# Reading an interface: a minibinder against a prophage S24 peptidase

The target was the family S24 peptidase of prophage MuMc02 from Methylococcus capsulatus, possibly a single domain of it. All structures and outcomes here came from model predictions, and none from experiments.

Target sequence: MKREYQPPPEVLALIRQKLQGEPQAAHAYPTKPGGLNGDKHLQRQPAVYSPDDYVALPLYDVRAAAGGGVVPDTENVVDFLHFKKAWLRTELRSSPDDLYLIYVDGESMEPTLCKGDVILVNHRDKFQGRDGGIYVLRLDGALLVKRLQRKMGGIIKVTSDNPVYEPFEVGAQDLDRADFSIIGRVVWAGRRM

Starting binder: SKYERKKRALKRFSKKAIKGKPSVGFLFSLLAYMYQNLDINDPEVKELATKVLDEVEKRIKAQ

Co-folded model of the target and the binder:
């Protein structure tokens, strides 16, 4: 037996069947029987994989977002993470179509975010006056992760949670110009401990 | 169009990824991503997804 991840053969067969255009049941249900026959507390359930319940979100290298786009180029995907669609919609109030992941690179948001953390970015959720939110922004071609606060007169205060880094301010006329733009809101972070 | 750009980008990415000796898990995730982001009834998408699925099965057999 190989120890690398292997999709169940019945899932692969179902996917191939869908690619051939034949209508069939949405997923296969057979699995190996459990080792504890007769344990009614822990019924052995079929392995059920439904692509409609989960979404694979792309994880990008942070350097890949150096272009001018809101979403990094697909060629810079380095991995995928899978999430339940219902969880994203309910807990993060985010449509799966609006989300992608990047690694945190740098120390400016320590201790809130640390280098190597994975952050989930909602690129449809632009800063619209929400105080204290964490955002990905582009400044002079570089992606930054910062905390934004609206100030009087349309000024946005940009702060790092790491106090070594000095805050700065941008005016409303500076938003979405070629050398400054707000990419999206950080709605979740995961850290390997 | 936005869809056509995404399809071209994903087609290019998939061909490059297959050459790069990716894990079975990565290829399966890529297949799921195609299902989620492209129209599976598009003949070009079916061809691309089939190539990725073929590579998954090939690597499983080579283990």

The 63-residue binder lay against the target with three helices. In helix 1, Phe13 met target Thr74, Glu75 and Val77. Helix 2 placed Phe26, Leu30 and Tyr33 around target Phe80, and Phe28 against target Tyr5, Pro7, Val11, Leu12 and Ile15. Helix 3 followed the target's first helix, with Asp54 and Glu57 forming salt bridges to target Arg16.

Each variant was built on, and compared with, the best design so far, the incumbent. All substitutions were in the binder.

## 1. Tyr33→Leu and Glu57→Arg

This pair was predicted to be severely damaging, and no reliable binding mode emerged. Tyr33, in helix 2, had rested against target Pro58 and Phe80, where leucine would offer less surface. In helix 3, arginine replaced the salt-bridge partner of target Arg16 with a like charge, inviting repulsion.

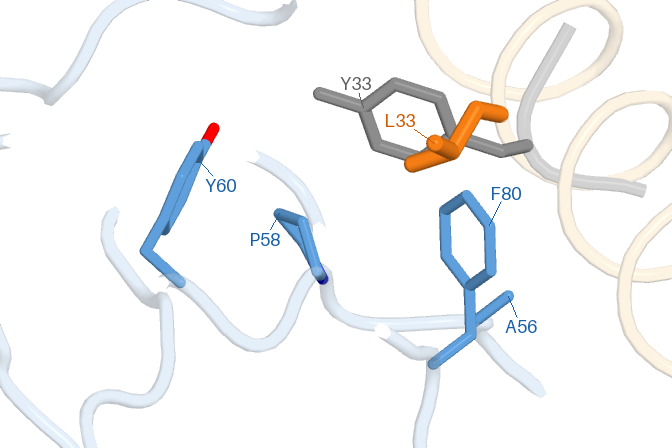
Tyr33→Leu overlaid on the earlier pose near target Pro58 and Phe80, with the old side chain gray, the new one orange and target residues blue. Throughout, dashed lines are the polar contacts of just the one model drawn; the text counts only contacts that most of the models share.

## 2. Leu10→Lys, Arg12→Lys, Gln36→Tyr and Gln63→Arg

The variant underperformed in silico and could not be placed with confidence. In helix 1, Leu10 had grazed target Thr74, and Arg12 had paired with target Glu75. Gln36 had hydrogen-bonded to the backbone of target Ala56, and terminal Gln63 to target Glu4 and Gln6. Lysine preserved the charge at 12, but the replacements may not have reproduced the glutamines' bonding geometry.

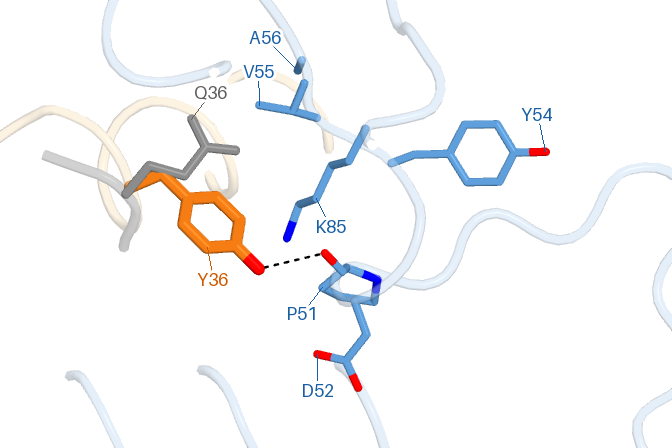
Gln36→Tyr near target Tyr54, Val55 and Ala56.

## 3. Ser29→Gly and Ala32→Ile

Together these outperformed the incumbent by a wide margin in silico, and both were carried forward. Glycine gave up serine's hydrogen bond to target His82 and most of its contact with target Phe80. One turn along helix 2, isoleucine settled against target Ala56 and His82, which alanine had scarcely reached. Binder Phe28 also gained contact with that histidine. Nonpolar filling plausibly outweighed the lost bond, although neither substitution was tried alone.

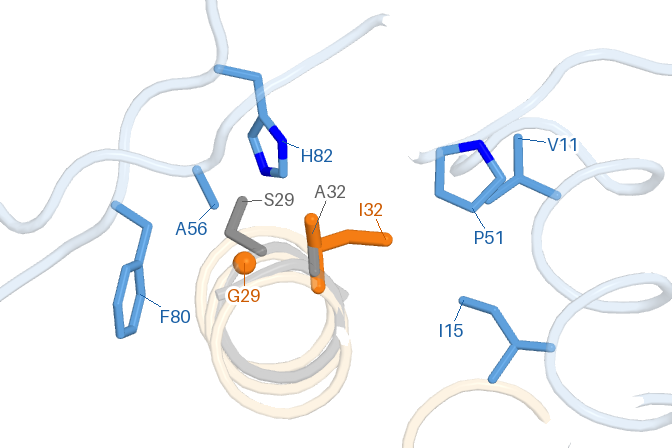
Ala32→Ile and Ser29→Gly beside target Ala56, Phe80 and His82.

## 4. Asn41→Gln and Leu53→Val

Heavy damage was predicted, with no dependable pose. Loop residue Asn41 had no lasting target contact, whereas Leu53, in helix 3, had leaned against target Leu12 and Arg16. Valine is shorter and less favorable in helices, making it the likelier cause.

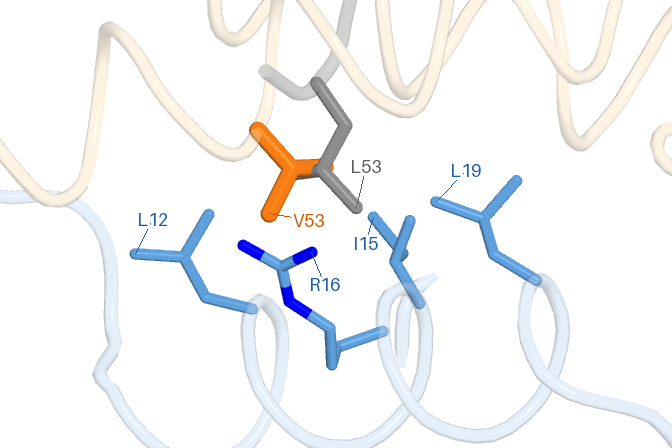
Leu53→Val near target Leu12, Ile15 and Arg16.

## 5. Ile32→His, Gln36→Phe, Leu53→Glu and Glu57→Tyr

This set underperformed badly in silico, leaving the binder's placement uncertain. Polar groups replaced Ile32, beside target Ala56 and His82, and Leu53, beside target Leu12. Phenylalanine's ring could not supply Gln36's hydrogen bonds to the target backbone, and tyrosine lacked Glu57's charge opposite target Arg16. The individual costs could not be separated.

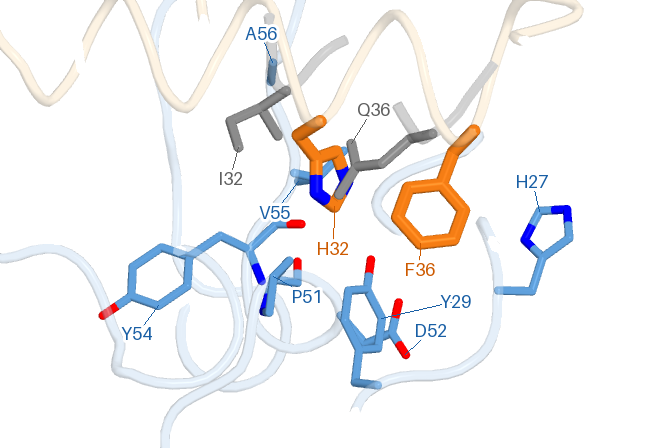
Ile32→His and Gln36→Phe near target Pro51, Tyr54, Val55 and Ala56.

## 6. Ile40→Leu and Lys46→Tyr

The combination was predicted to be highly damaging and yielded no trustworthy complex. Ile40, in a loop, had touched target Lys18 and Leu19, while Lys46, in helix 3, had skimmed target Leu19 and Gly21. Leucine's different branching or tyrosine's rigid ring may have fitted poorly there.

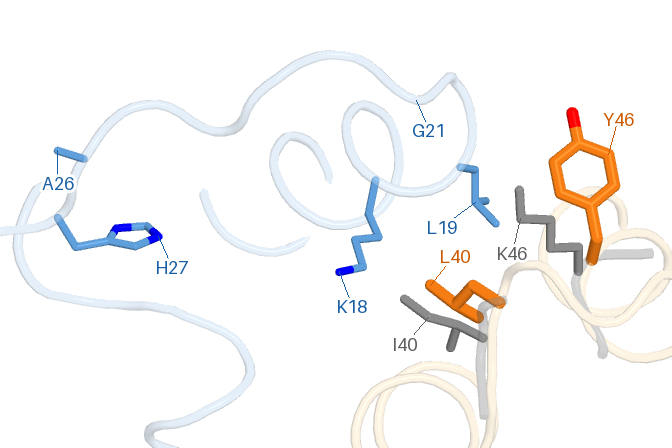
Ile40→Leu and Lys46→Tyr near target Lys18, Leu19 and Gly21.

## 7. Tyr35→Ile and Lys46→Arg

These substitutions were predicted to be advantageous, and both entered the incumbent. In helix 2, Tyr35 had contacted target Lys18 and Pro51; isoleucine only brushed target Ile15 and Lys18. Arginine kept lysine's charge and its faint contact with target Leu19 and Gly21. The contacts did not explain the gain.

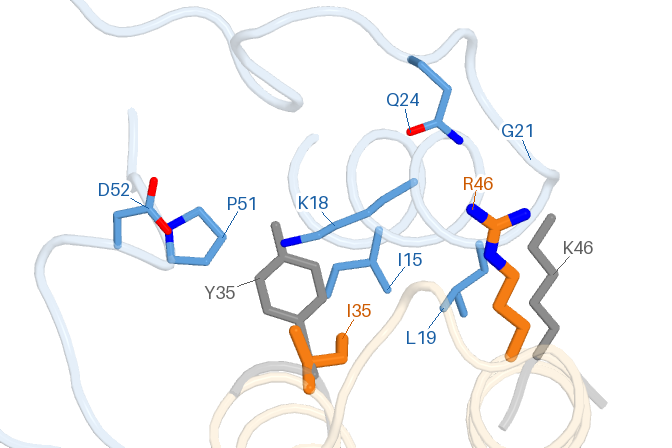
Tyr35→Ile and Lys46→Arg near target Ile15, Lys18 and Leu19.

## 8. Phe13→Met and Tyr33→Met

The double methionine variant greatly underperformed in silico. Met13 kept target Thr74 but lost Glu75 and Val77. Met33 retained target Pro58 and Phe80 and added Val77, yet binder Gln36 lost its bond to the backbone of target Ala56, and binder Ile32 left target His82. A flexible chain at 33 may have supported helix 2 less well than a ring.

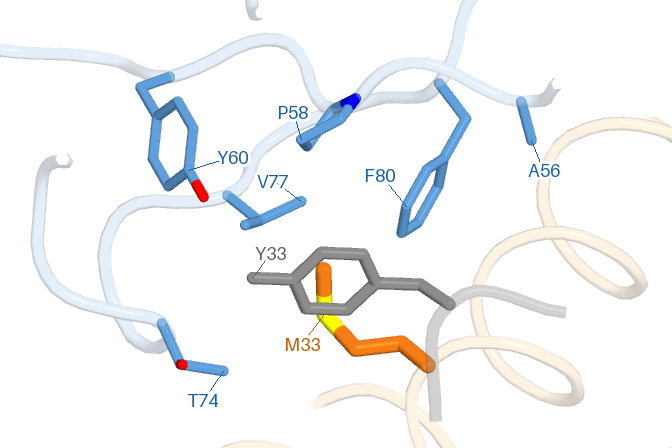
Tyr33→Met beside target Pro58, Val77 and Phe80.

## 9. Pro22→Lys, Phe28→Tyr, Ile35→Met and Lys51→Thr

This variant outperformed the incumbent in silico and replaced it, bringing all four substitutions. Tyr28 kept phenylalanine's contacts, from target Tyr5 to His82, and added target Ile15. Met35, longer than isoleucine, lay against target Ile15, Lys18 and Leu19, and binder Arg46 gained a hydrogen bond to the backbone of that leucine. Positions 22 and 51 made no stable target contact before or after. Fuller coverage of the target helix was a plausible, unisolated explanation.

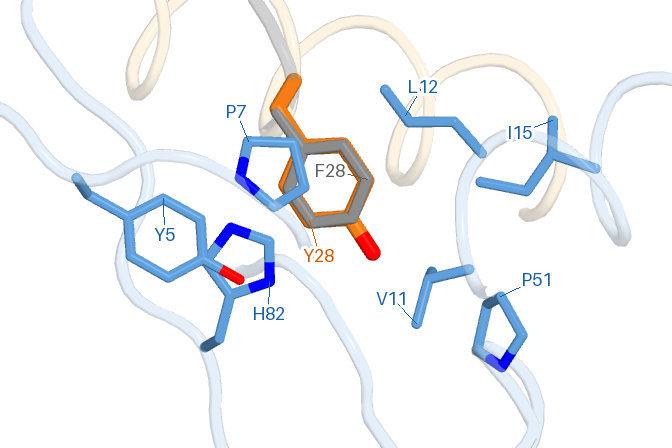
Phe28→Tyr among target Tyr5, Pro7, Val11, Leu12, Ile15 and His82.

## 10. Tyr33→Ile, Arg46→Asn, Glu57→Leu and Ile60→Glu

The prediction was strongly damaging, with no well-defined pose. The variant removed the ring beside target Pro58 and Phe80, shortened the side chain bonded to target Leu19, and neutralized a partner of target Arg16. It also put a charge where Ile60, in helix 3, had covered target Gln6 and Pro7. Several costs may have accumulated.

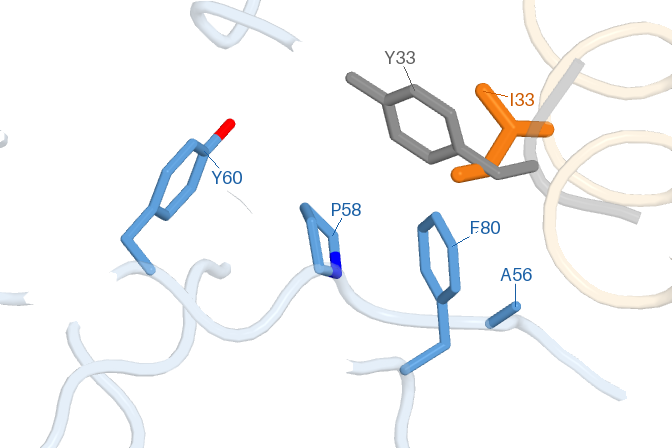
Tyr33→Ile near target Pro58, Tyr60 and Phe80.

## 11. Phe26→Ser and Tyr28→Gln

In silico, this pair underperformed sharply. Ser26 hydrogen-bonded to target Asp79 but surrendered phenylalanine's packing across target Val78, Asp79 and Phe80. Gln28 reached only target Gln6 and Pro7, abandoning tyrosine's broad, largely hydrophobic patch. Binder Phe13 also lost its contacts. The new polar bond apparently could not repay the lost aromatic surface.

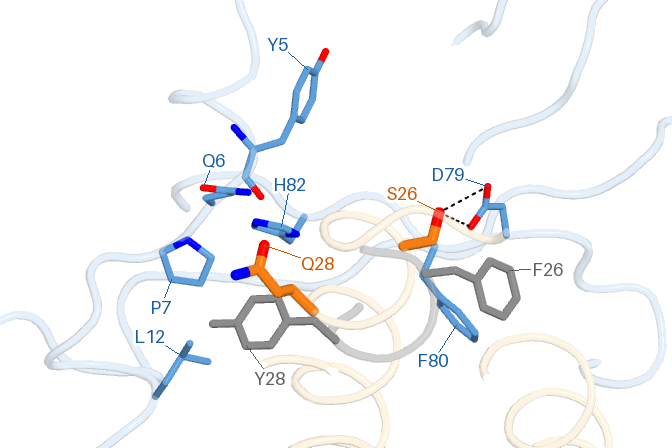
Tyr28→Gln and Phe26→Ser near target Gln6, Pro7, Asp79 and Phe80.

## 12. Phe26→Leu, Leu31→Tyr, Gln36→Lys and Leu53→Ile

These were predicted to be damaging, and the binder shifted. Leu26 kept only target Asp79, and Lys36 lost glutamine's bonds to the backbone of target Tyr54 and Ala56. Tyr31 added target Leu19 to leucine's contact with Ile15, while Ile53 moved from target Leu12 and Arg16 to Ile15 and Leu19. The new contacts seemingly failed to replace the old anchors.

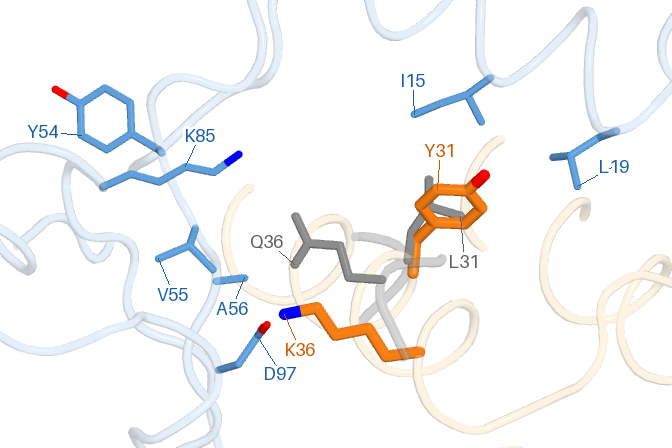
Gln36→Lys and Leu31→Tyr near target Ile15, Leu19, Val55 and Ala56.

## 13. Gly25→Leu, Leu30→Val, Leu31→Val and Tyr33→Leu

This remodelled helix 2 underperformed by a large margin in silico. Leu25 contacted target Tyr5, Gln6 and Pro7, where glycine had just grazed Tyr5, but binder Tyr28 lost that tyrosine. Val30 kept target Phe80, Val31 nearly released target Ile15, and Leu33 lost target Pro58. Added bulk at one end and smaller side chains further along may have unseated the helix.

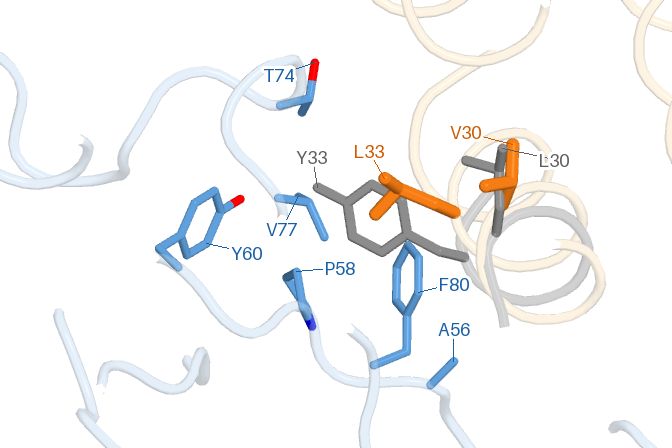
Tyr33→Leu and Leu30→Val near target Pro58 and Phe80.

## 14. Phe13→Ile and Glu57→Ala

The pair was predicted to be tolerated, roughly matching the incumbent, and was not kept. Ile13 held target Thr74 and Glu75 but lost Val77, while binder Ala9 gained contact with the first two. Ala57 gave up the salt bridge to target Arg16 and barely reached target Leu12. That bridge therefore seemed dispensable, perhaps because binder Asp54 remained. The result also pointed toward position 33 as the likelier problem in variant 8.

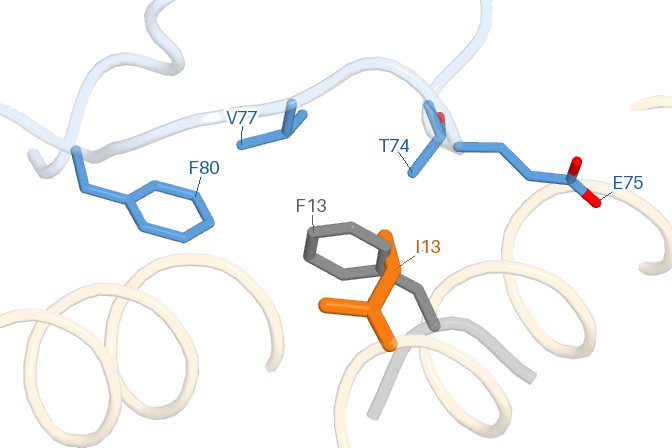
Phe13→Ile beside target Thr74, Glu75 and Val77.

## 15. Ser23→Asp, Ile32→Val, Ala49→Arg and Ile60→Leu

The set was predicted to be very damaging. Loop residue Asp23 brought a like charge close to target Glu4, which serine had only brushed. Val32 kept target Ala56 and His82, while Leu60 kept target Gln6 but lost Pro7. Arg49 contacted target Leu19, as alanine had, but binder Met35 lost it. Repulsion and crowding were both plausible causes.

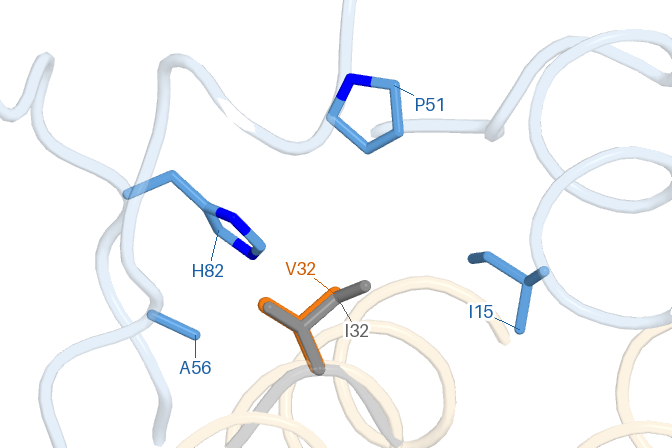
Ile32→Val beside target Ala56 and His82.

## What the predictions favored

Variant 9 was the overall best, far outperforming the start in silico with a confidently predicted interface. It carried Pro22→Lys, Phe28→Tyr, Ser29→Gly, Ala32→Ile, Tyr35→Met, Lys46→Arg and Lys51→Thr.

Final binder: SKYERKKRALKRFSKKAIKGKKSVGFLYGLLIYMMQNLDINDPEVRELATTVLDEVEKRIKAQ

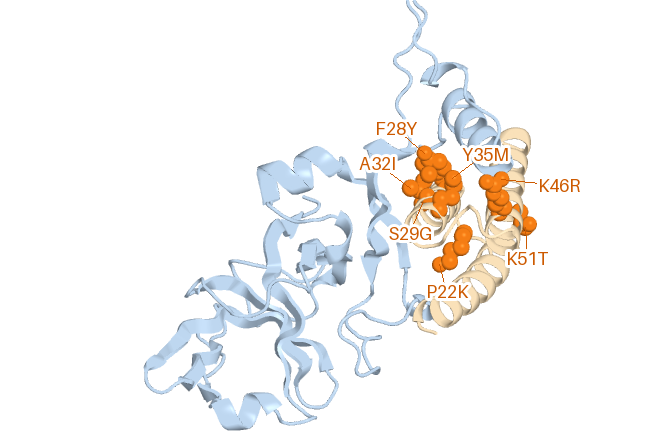
The final complex, with the target pale blue, the binder pale orange and side chains differing from the start as orange spheres.

Because substitutions came in groups, each preference was an inference. Helix 2 carried most of the interface. The predictions favored aromatic rings at binder positions 26 and 33 around target Phe80, and at 28 against the target's N-terminal hydrophobic patch. They also favored Gly29 together with Ile32 near target His82, methionine at 35 along the target helix, and glutamine at 36 to bond with the target backbone. In helix 3, they favored Arg46 near target Leu19 and nonpolar Leu53 and Ile60, while Phe13 and Glu57 appeared more forgiving.

The changes to avoid, by these predictions, were removing the helix 2 rings, replacing Gln36, making hydrophobic contact positions smaller or polar, and placing like charges beside target Arg16 or Glu4.